Client: The target is a DUF1311 domain-containing protein from Undibacterium: MFATVFALLAHTAWSAQDVAVCANSKNTVELTACMNGQLELKIAKFQKYYLAAQKQDSVVWGSATALIKTQEVWETYLRQHCDSLYRREQGSARFVETAACQLRLYDARIKEIWISHLTYHDATPPVLPDPQP

The starting nanobody is: QVQLVESGGGLVQAGGSLRLSCVVSGSPSSIIALGWYRQAPGKQRELVAAIINVTLEYYVDSVKGRFTISKDNAKKTVYLQMNSLKPEDTADYFCNLIRLGDGIEEVWGQGTQVTVSS

The predicted pose of the binder on its target:
Amino acid sequence: MFATVFALLAHTAWSAQDVAVCANSKNTVELTACMNGQLELKIAKFQKYYLAAQKQDSVVWGSATALIKTQEVWETYLRQHCDSLYRREQGSARFVETAACQLRLYDARIKEIWISHLTYHDATPPVLPDPQP
Amino acid sequence: QVQLVESGGGLVQAGGSLRLSCVVSGSPSSIIALGWYRQAPGKQRELVAAIINVTLEYYVDSVKGRFTISKDNAKKTVYLQMNSLKPEDTADYFCNLIRLGDGIEEVWGQGTQVTVSS
């Protein structure tokens, strides 16, 4: 058994490698602007899936109240978690880190909403496509 | 050139509400934060609320649950809804914008006075 010392050959910082679409950014200004653009797209996708989930819950269960309550808790978590990253950093890096934080959390939230509210346990096609990320 | 113009301040009784508005003029690019600061007489300016990146809302602890920051991109306006106002909220309120140019650049409005009487 050959034990190879695993050195982290490269620790990907908060930089463009954490968001592959922004990999061509040349500096922090371009990276932040690119990541904010991706975040705008992600929030719009979230709103689409969230509104569909509210409608589905209203039709199927007569109320979207439980979903709305879980979303309020999730938004509190997102704020507290990503704000903590903002508070610990100085300079422009904090904006890249908080954008990355939000992108990760929105991706996970969209997927969870899709799984829990927009699919069926049988072969019926989902209300919206699998969000993938 | 980017300019910020605040409005909506005034005199209000404790427990009342005000809505501050900040209109962003010019065509700023690379805006990464929009916020409200306040400065009471004899005190340092403090961050009250901000929208960081696109939507991340930040609030100082003393206003959590009472103040709400929001924006309307079509109107290029950021708002601060202030409810359950206390005399301790009396201050000049300033709109602030952070953008990335050659470095971090801050733009400030001229401020709007909020006075909360007991």

Consultant: All structures and outcomes here are computed predictions, untested by experiment.

Client: What does Thr55→Lys do, numbering sequentially along the nanobody?

Consultant: It is predicted to be harmful. Thr55, in CDR2, rests against the target's Ile43. A long, charged lysine may suit that hydrophobic neighbor poorly, but the variant has no reliable pose to confirm this.

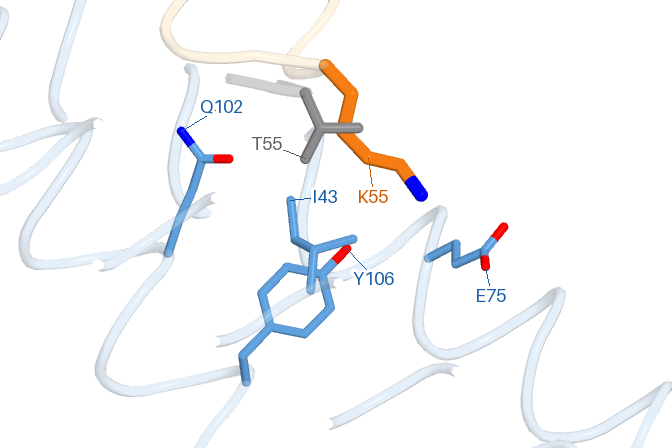
Thr55→Lys near the target's Ile43 and Gln102, with the old side chain gray, the new one orange and target residues blue. These views use one predicted model apiece and draw its polar contacts as dashes; the text goes by what most predictions agree on, which may be fewer bonds.

Client: And Asn53→Tyr, in the same loop?

Consultant: Predicted binding is reduced. Asn53 hydrogen-bonds to the target's Asn36, Thr98 and Phe95 backbone. Tyrosine's placement is uncertain, but its ring probably cannot reproduce that compact network.

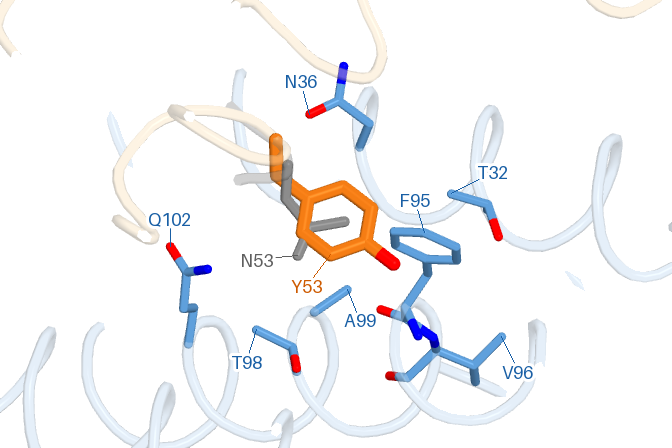
Asn53→Tyr among the target's Asn36, Phe95 and Thr98.

Client: How about Tyr58→His?

Consultant: This mutation is predicted to improve binding, making it the current lead. Tyr58, in CDR2, only packs against the target's Asp83 and Arg87. Histidine hydrogen-bonds to Asp83 while touching Tyr86 and Arg87, so the smaller ring seems to position a donor better. Binder residues 53 and 55 also gain hydrogen bonds to the target's Gln102, and the Tyr59 backbone gains one to Arg87.

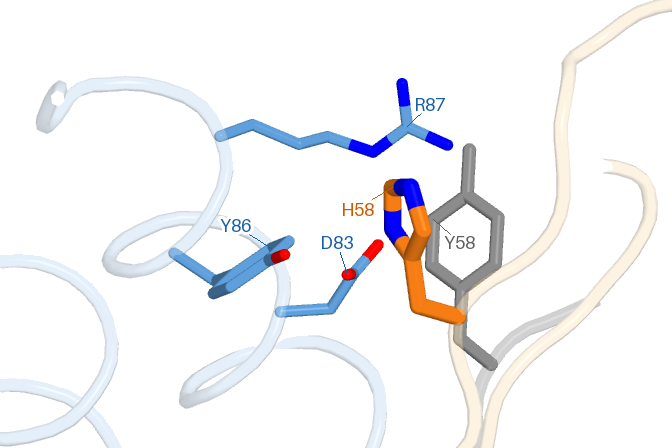
Tyr58→His beside the target's Asp83, Tyr86 and Arg87.

Client: What about His58→Arg?

Consultant: It is predicted to impair binding. Arginine forms a salt bridge with the target's Asp83, but brings positive charge close to Arg87, which loses its bonds to the binder's Tyr59 and Asp61. Those costs likely outweigh the new bridge.

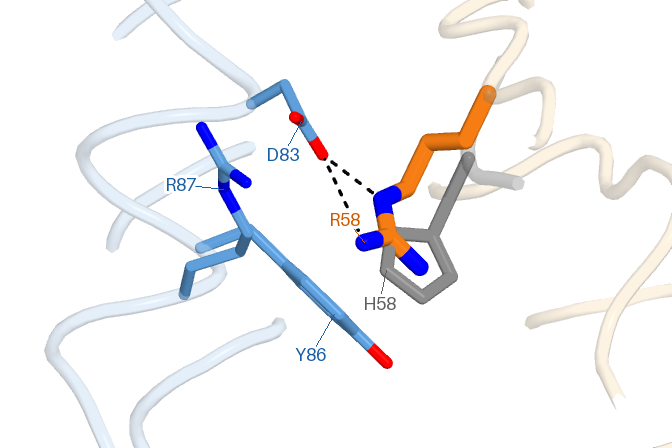
His58→Arg with the target's Asp83, Tyr86 and Arg87.

Client: How does Asn53→Asp fare?

Consultant: It is predicted to be harmful. Aspartate keeps the hydrogen bonds to the target's Asn36 and Thr98, but bonds to the backbone at Ala99 instead of Phe95. Losing the amide donor and partly burying a charge may explain the cost.

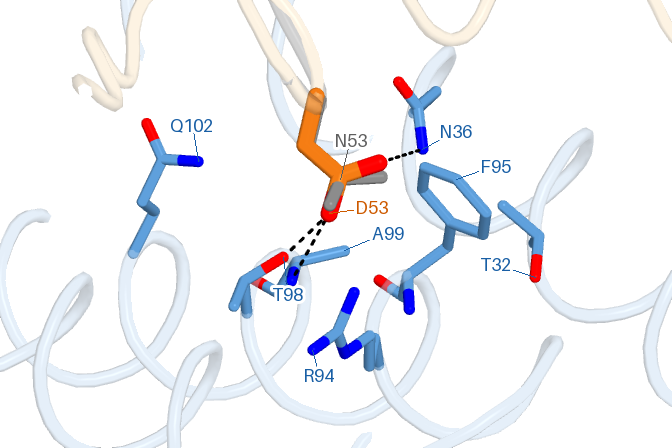
Asn53→Asp among the target's Asn36, Phe95, Thr98 and Ala99.

Client: And Leu56→Arg?

Consultant: Predicted binding is sharply reduced. Leu56, in CDR2, nestles against the target's Arg79, Cys82 and Thr98. The variant cannot be placed with confidence, but arginine plausibly disrupts that packing and repels Arg79.

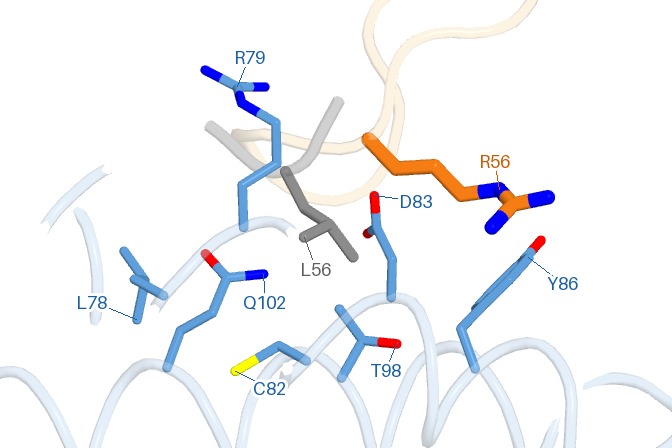
Leu56→Arg near the target's Arg79, Cys82 and Thr98.

Client: What happens with Glu57→Tyr?

Consultant: This is predicted to impair binding. Glu57, in CDR2, lies against the target's Arg79, whereas tyrosine only grazes Arg79 and Asp83. The binder's Asn53 also loses its bond to the Phe95 backbone, suggesting that the ring unsettles the loop.

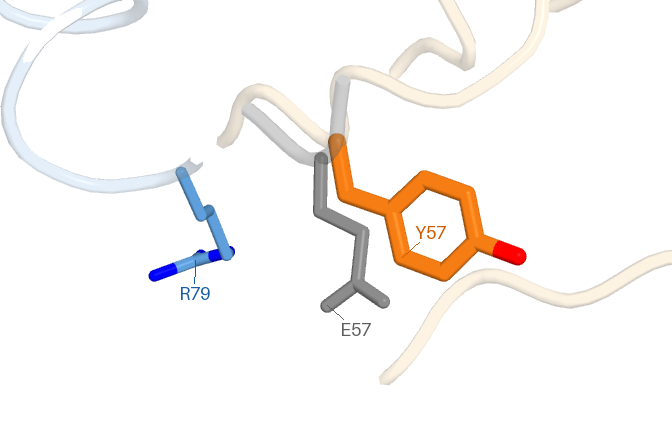
Glu57→Tyr beside the target's Arg79.

Client: And Tyr59→Met?

Consultant: It is predicted to be harmless, with no clear gain, so Tyr59 stays. Both residues hydrogen-bond to the target's Arg87 through their backbone, which probably explains why the swap matters little.

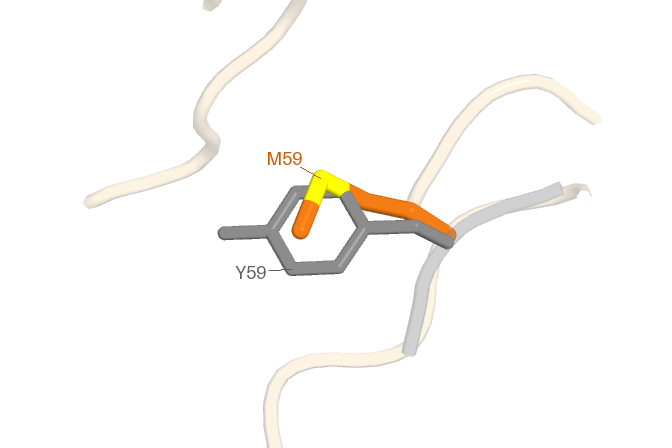
Tyr59→Met, with no target residue close enough to be drawn.

Client: What does Ile32→Tyr do in CDR1?

Consultant: Predicted binding is reduced. The binder's Ile32 packs against the target's Thr32 and Phe95. Tyrosine keeps both contacts and adds a hydrogen bond to the Val29 backbone, but the binder's Asn53 loses its bonds to Phe95 and Gln102. The larger residue seems to gain locally at CDR2's expense.

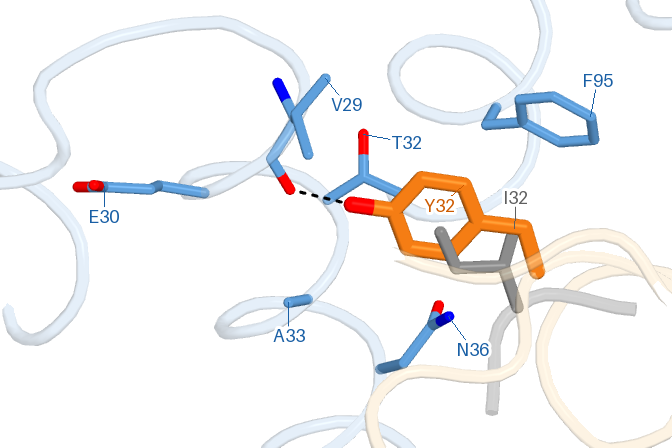
Ile32→Tyr near the target's Val29, Thr32 and Phe95.

Client: And Ile104→Phe in CDR3?

Consultant: It is predicted to be helpful and is carried forward. In the current lead, Ile104 touches only the target's Val29. Phenylalanine also reaches Thr28, Thr32, Ser92 and Phe95, apparently covering a patch too broad for isoleucine.

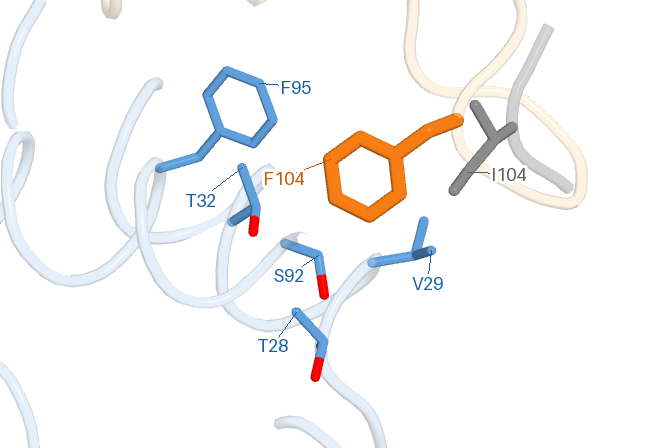
Ile104→Phe among the target's Thr28, Val29, Thr32, Ser92 and Phe95.

Client: With Phe104 in place, what does Leu56→Arg do?

Consultant: Again it is predicted to be very harmful. Leucine's packing against the target's Arg79, Cys82, Asp83 and Thr98 gives way to no dependable pose. Better packing in CDR3 does not appear to compensate.

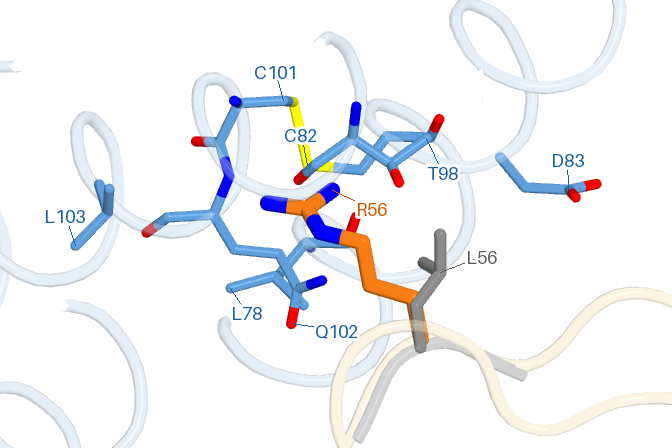
Leu56→Arg, laid onto the earlier design's pose, near the target's Cys82, Asp83 and Thr98.

Client: How about Leu100→Ile?

Consultant: Predicted binding is essentially unchanged, so the current lead stands. Leu100, in CDR3, touches the target's Val29, Thr32 and Ala33. Isoleucine drops only Thr32, a contact that seems dispensable here.

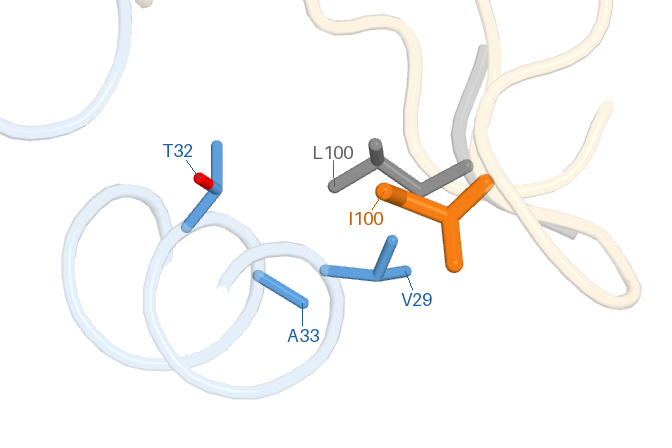
Leu100→Ile beside the target's Val29, Thr32 and Ala33.

Client: And Glu57→Pro?

Consultant: Predicted binding is improved, and the mutation is kept. By now glutamate forms a salt bridge with the target's Arg79, while proline merely packs against it, so the contacts don't explain the gain. Proline may hold CDR2 in a suitable shape, as neither glutamate nor tyrosine would.

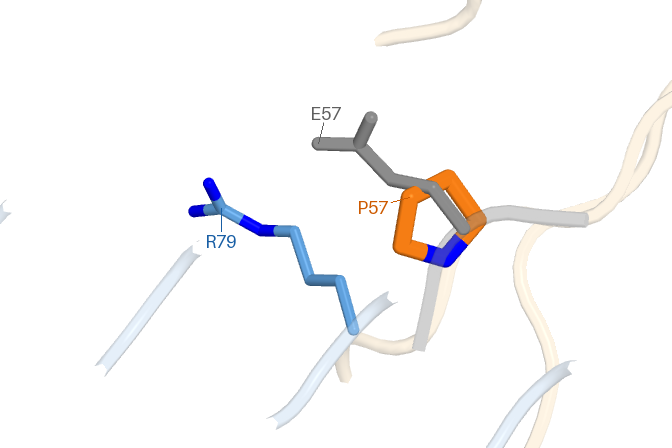
Glu57→Pro next to the target's Arg79.

Client: What about Ile52→Val?

Consultant: It is predicted to impair binding severely. Ile52, in CDR2, spans the target's Tyr86 and Phe95. Valine, one carbon smaller, touches only Phe95, so bridging both rings appears crucial.

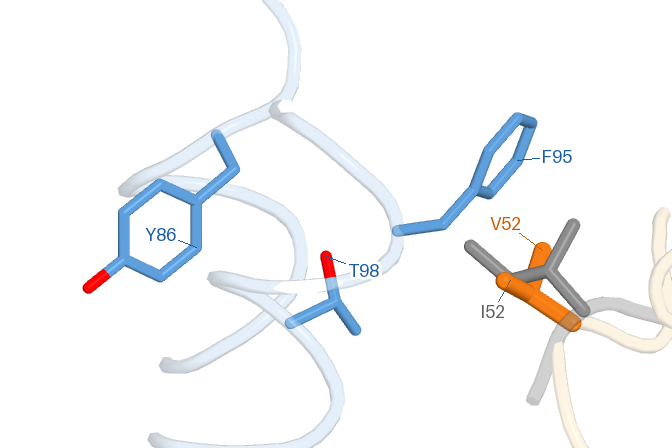
Ile52→Val near the target's Tyr86 and Phe95.

Client: And His58→Leu?

Consultant: This variant is predicted to be harmful. Leucine packs against the target's Asp83, Tyr86 and Arg87 but cannot make histidine's hydrogen bond to Asp83. Together with tyrosine and arginine, it suggests that this position wants a compact donor without a fixed positive charge.

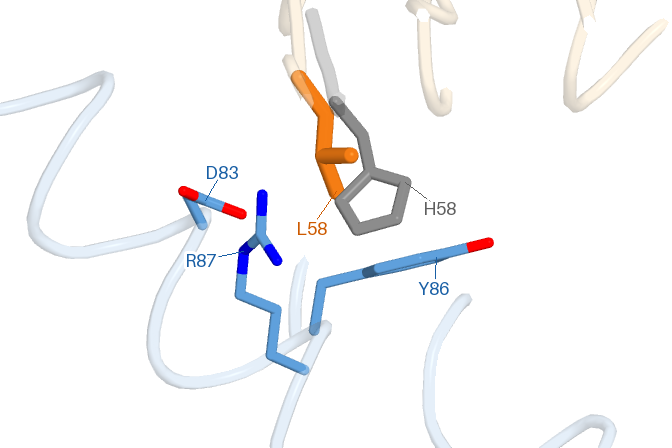
His58→Leu beside the target's Asp83, Tyr86 and Arg87.

Client: What does Leu100→Ala do?

Consultant: It is predicted to improve binding and joins the current lead. Leucine's contacts with the target's Val29, Thr32 and Ala33 shrink to a light brush against Val29 and Ala33. Contacts elsewhere are both gained and lost, leaving no clear explanation. Perhaps removing bulk, which isoleucine retains, lets the loops settle.

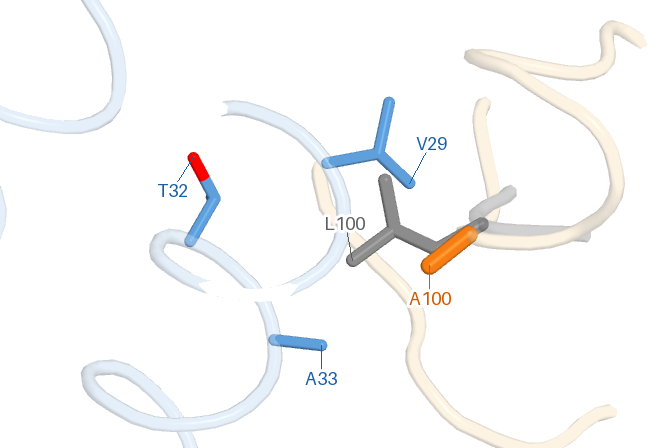
Leu100→Ala near the target's Val29, Thr32 and Ala33.

Client: And Val54→Asn?

Consultant: Predicted binding is greatly reduced. Val54, in CDR2, packs against the target's Asn36, Leu39 and Glu40, while asparagine makes no lasting contact. The binder shifts, and its Asn53 loses contacts with Phe95, Thr98 and Gln102. Valine's nonpolar packing probably helps seat the loop.

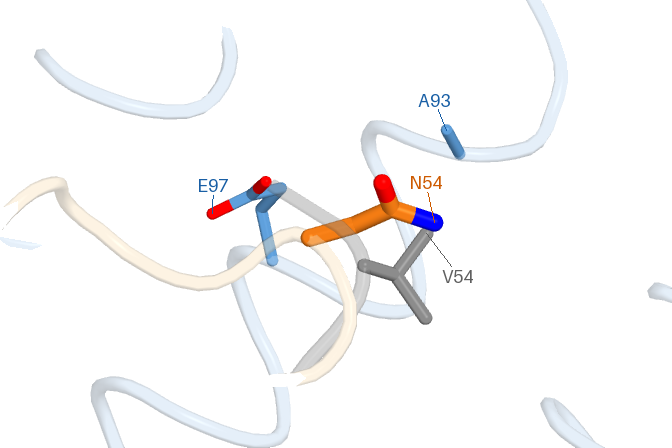
Val54→Asn, with the old binder laid onto the new pose, near the target's Ala93 and Glu97.

Client: Which design is best overall?

Consultant: The one combining Tyr58→His, Ile104→Phe, Glu57→Pro and Leu100→Ala. It is predicted to bind far better than the start, and its interface is modelled with confidence.

Its sequence is: QVQLVESGGGLVQAGGSLRLSCVVSGSPSSIIALGWYRQAPGKQRELVAAIINVTLPHYVDSVKGRFTISKDNAKKTVYLQMNSLKPEDTADYFCNLIRAGDGFEEVWGQGTQVTVSS

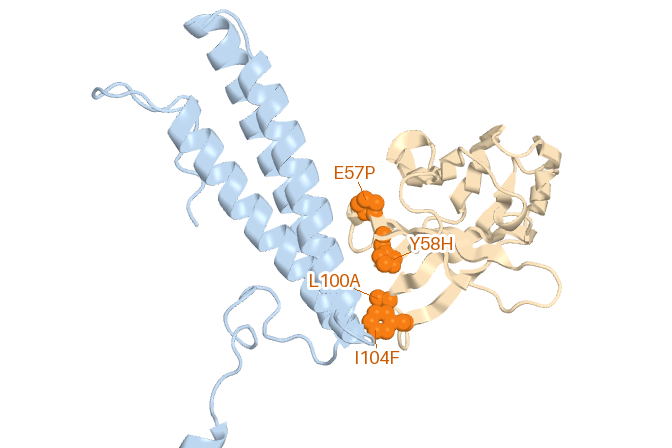
The final complex, with the target pale blue, the binder pale orange and side chains that differ from the start as orange spheres.

Client: So what does this target want from a binder?

Consultant: The predictions favor an interface carried mainly by CDR2 against the target's helices. They favor nonpolar side chains at three binder positions: Ile52 spanning the target's Tyr86 and Phe95, Val54 against Leu39, and Leu56 against Cys82 and Thr98. Polar contacts are best made by a neutral Asn53, facing the target's Asn36 and Thr98, and by His58, facing Asp83. Proline suits position 57, while 59 contributes through its backbone.

Beyond CDR2, they favor isoleucine over tyrosine at 32, a small residue at 100, and an aromatic ring at 104 covering the target's Val29 and Phe95. They disfavor shortening Ile52, making Val54 polar, placing charge at 53, adding long positive side chains at 55, 56 or 58, and putting tyrosine at 53 or 57.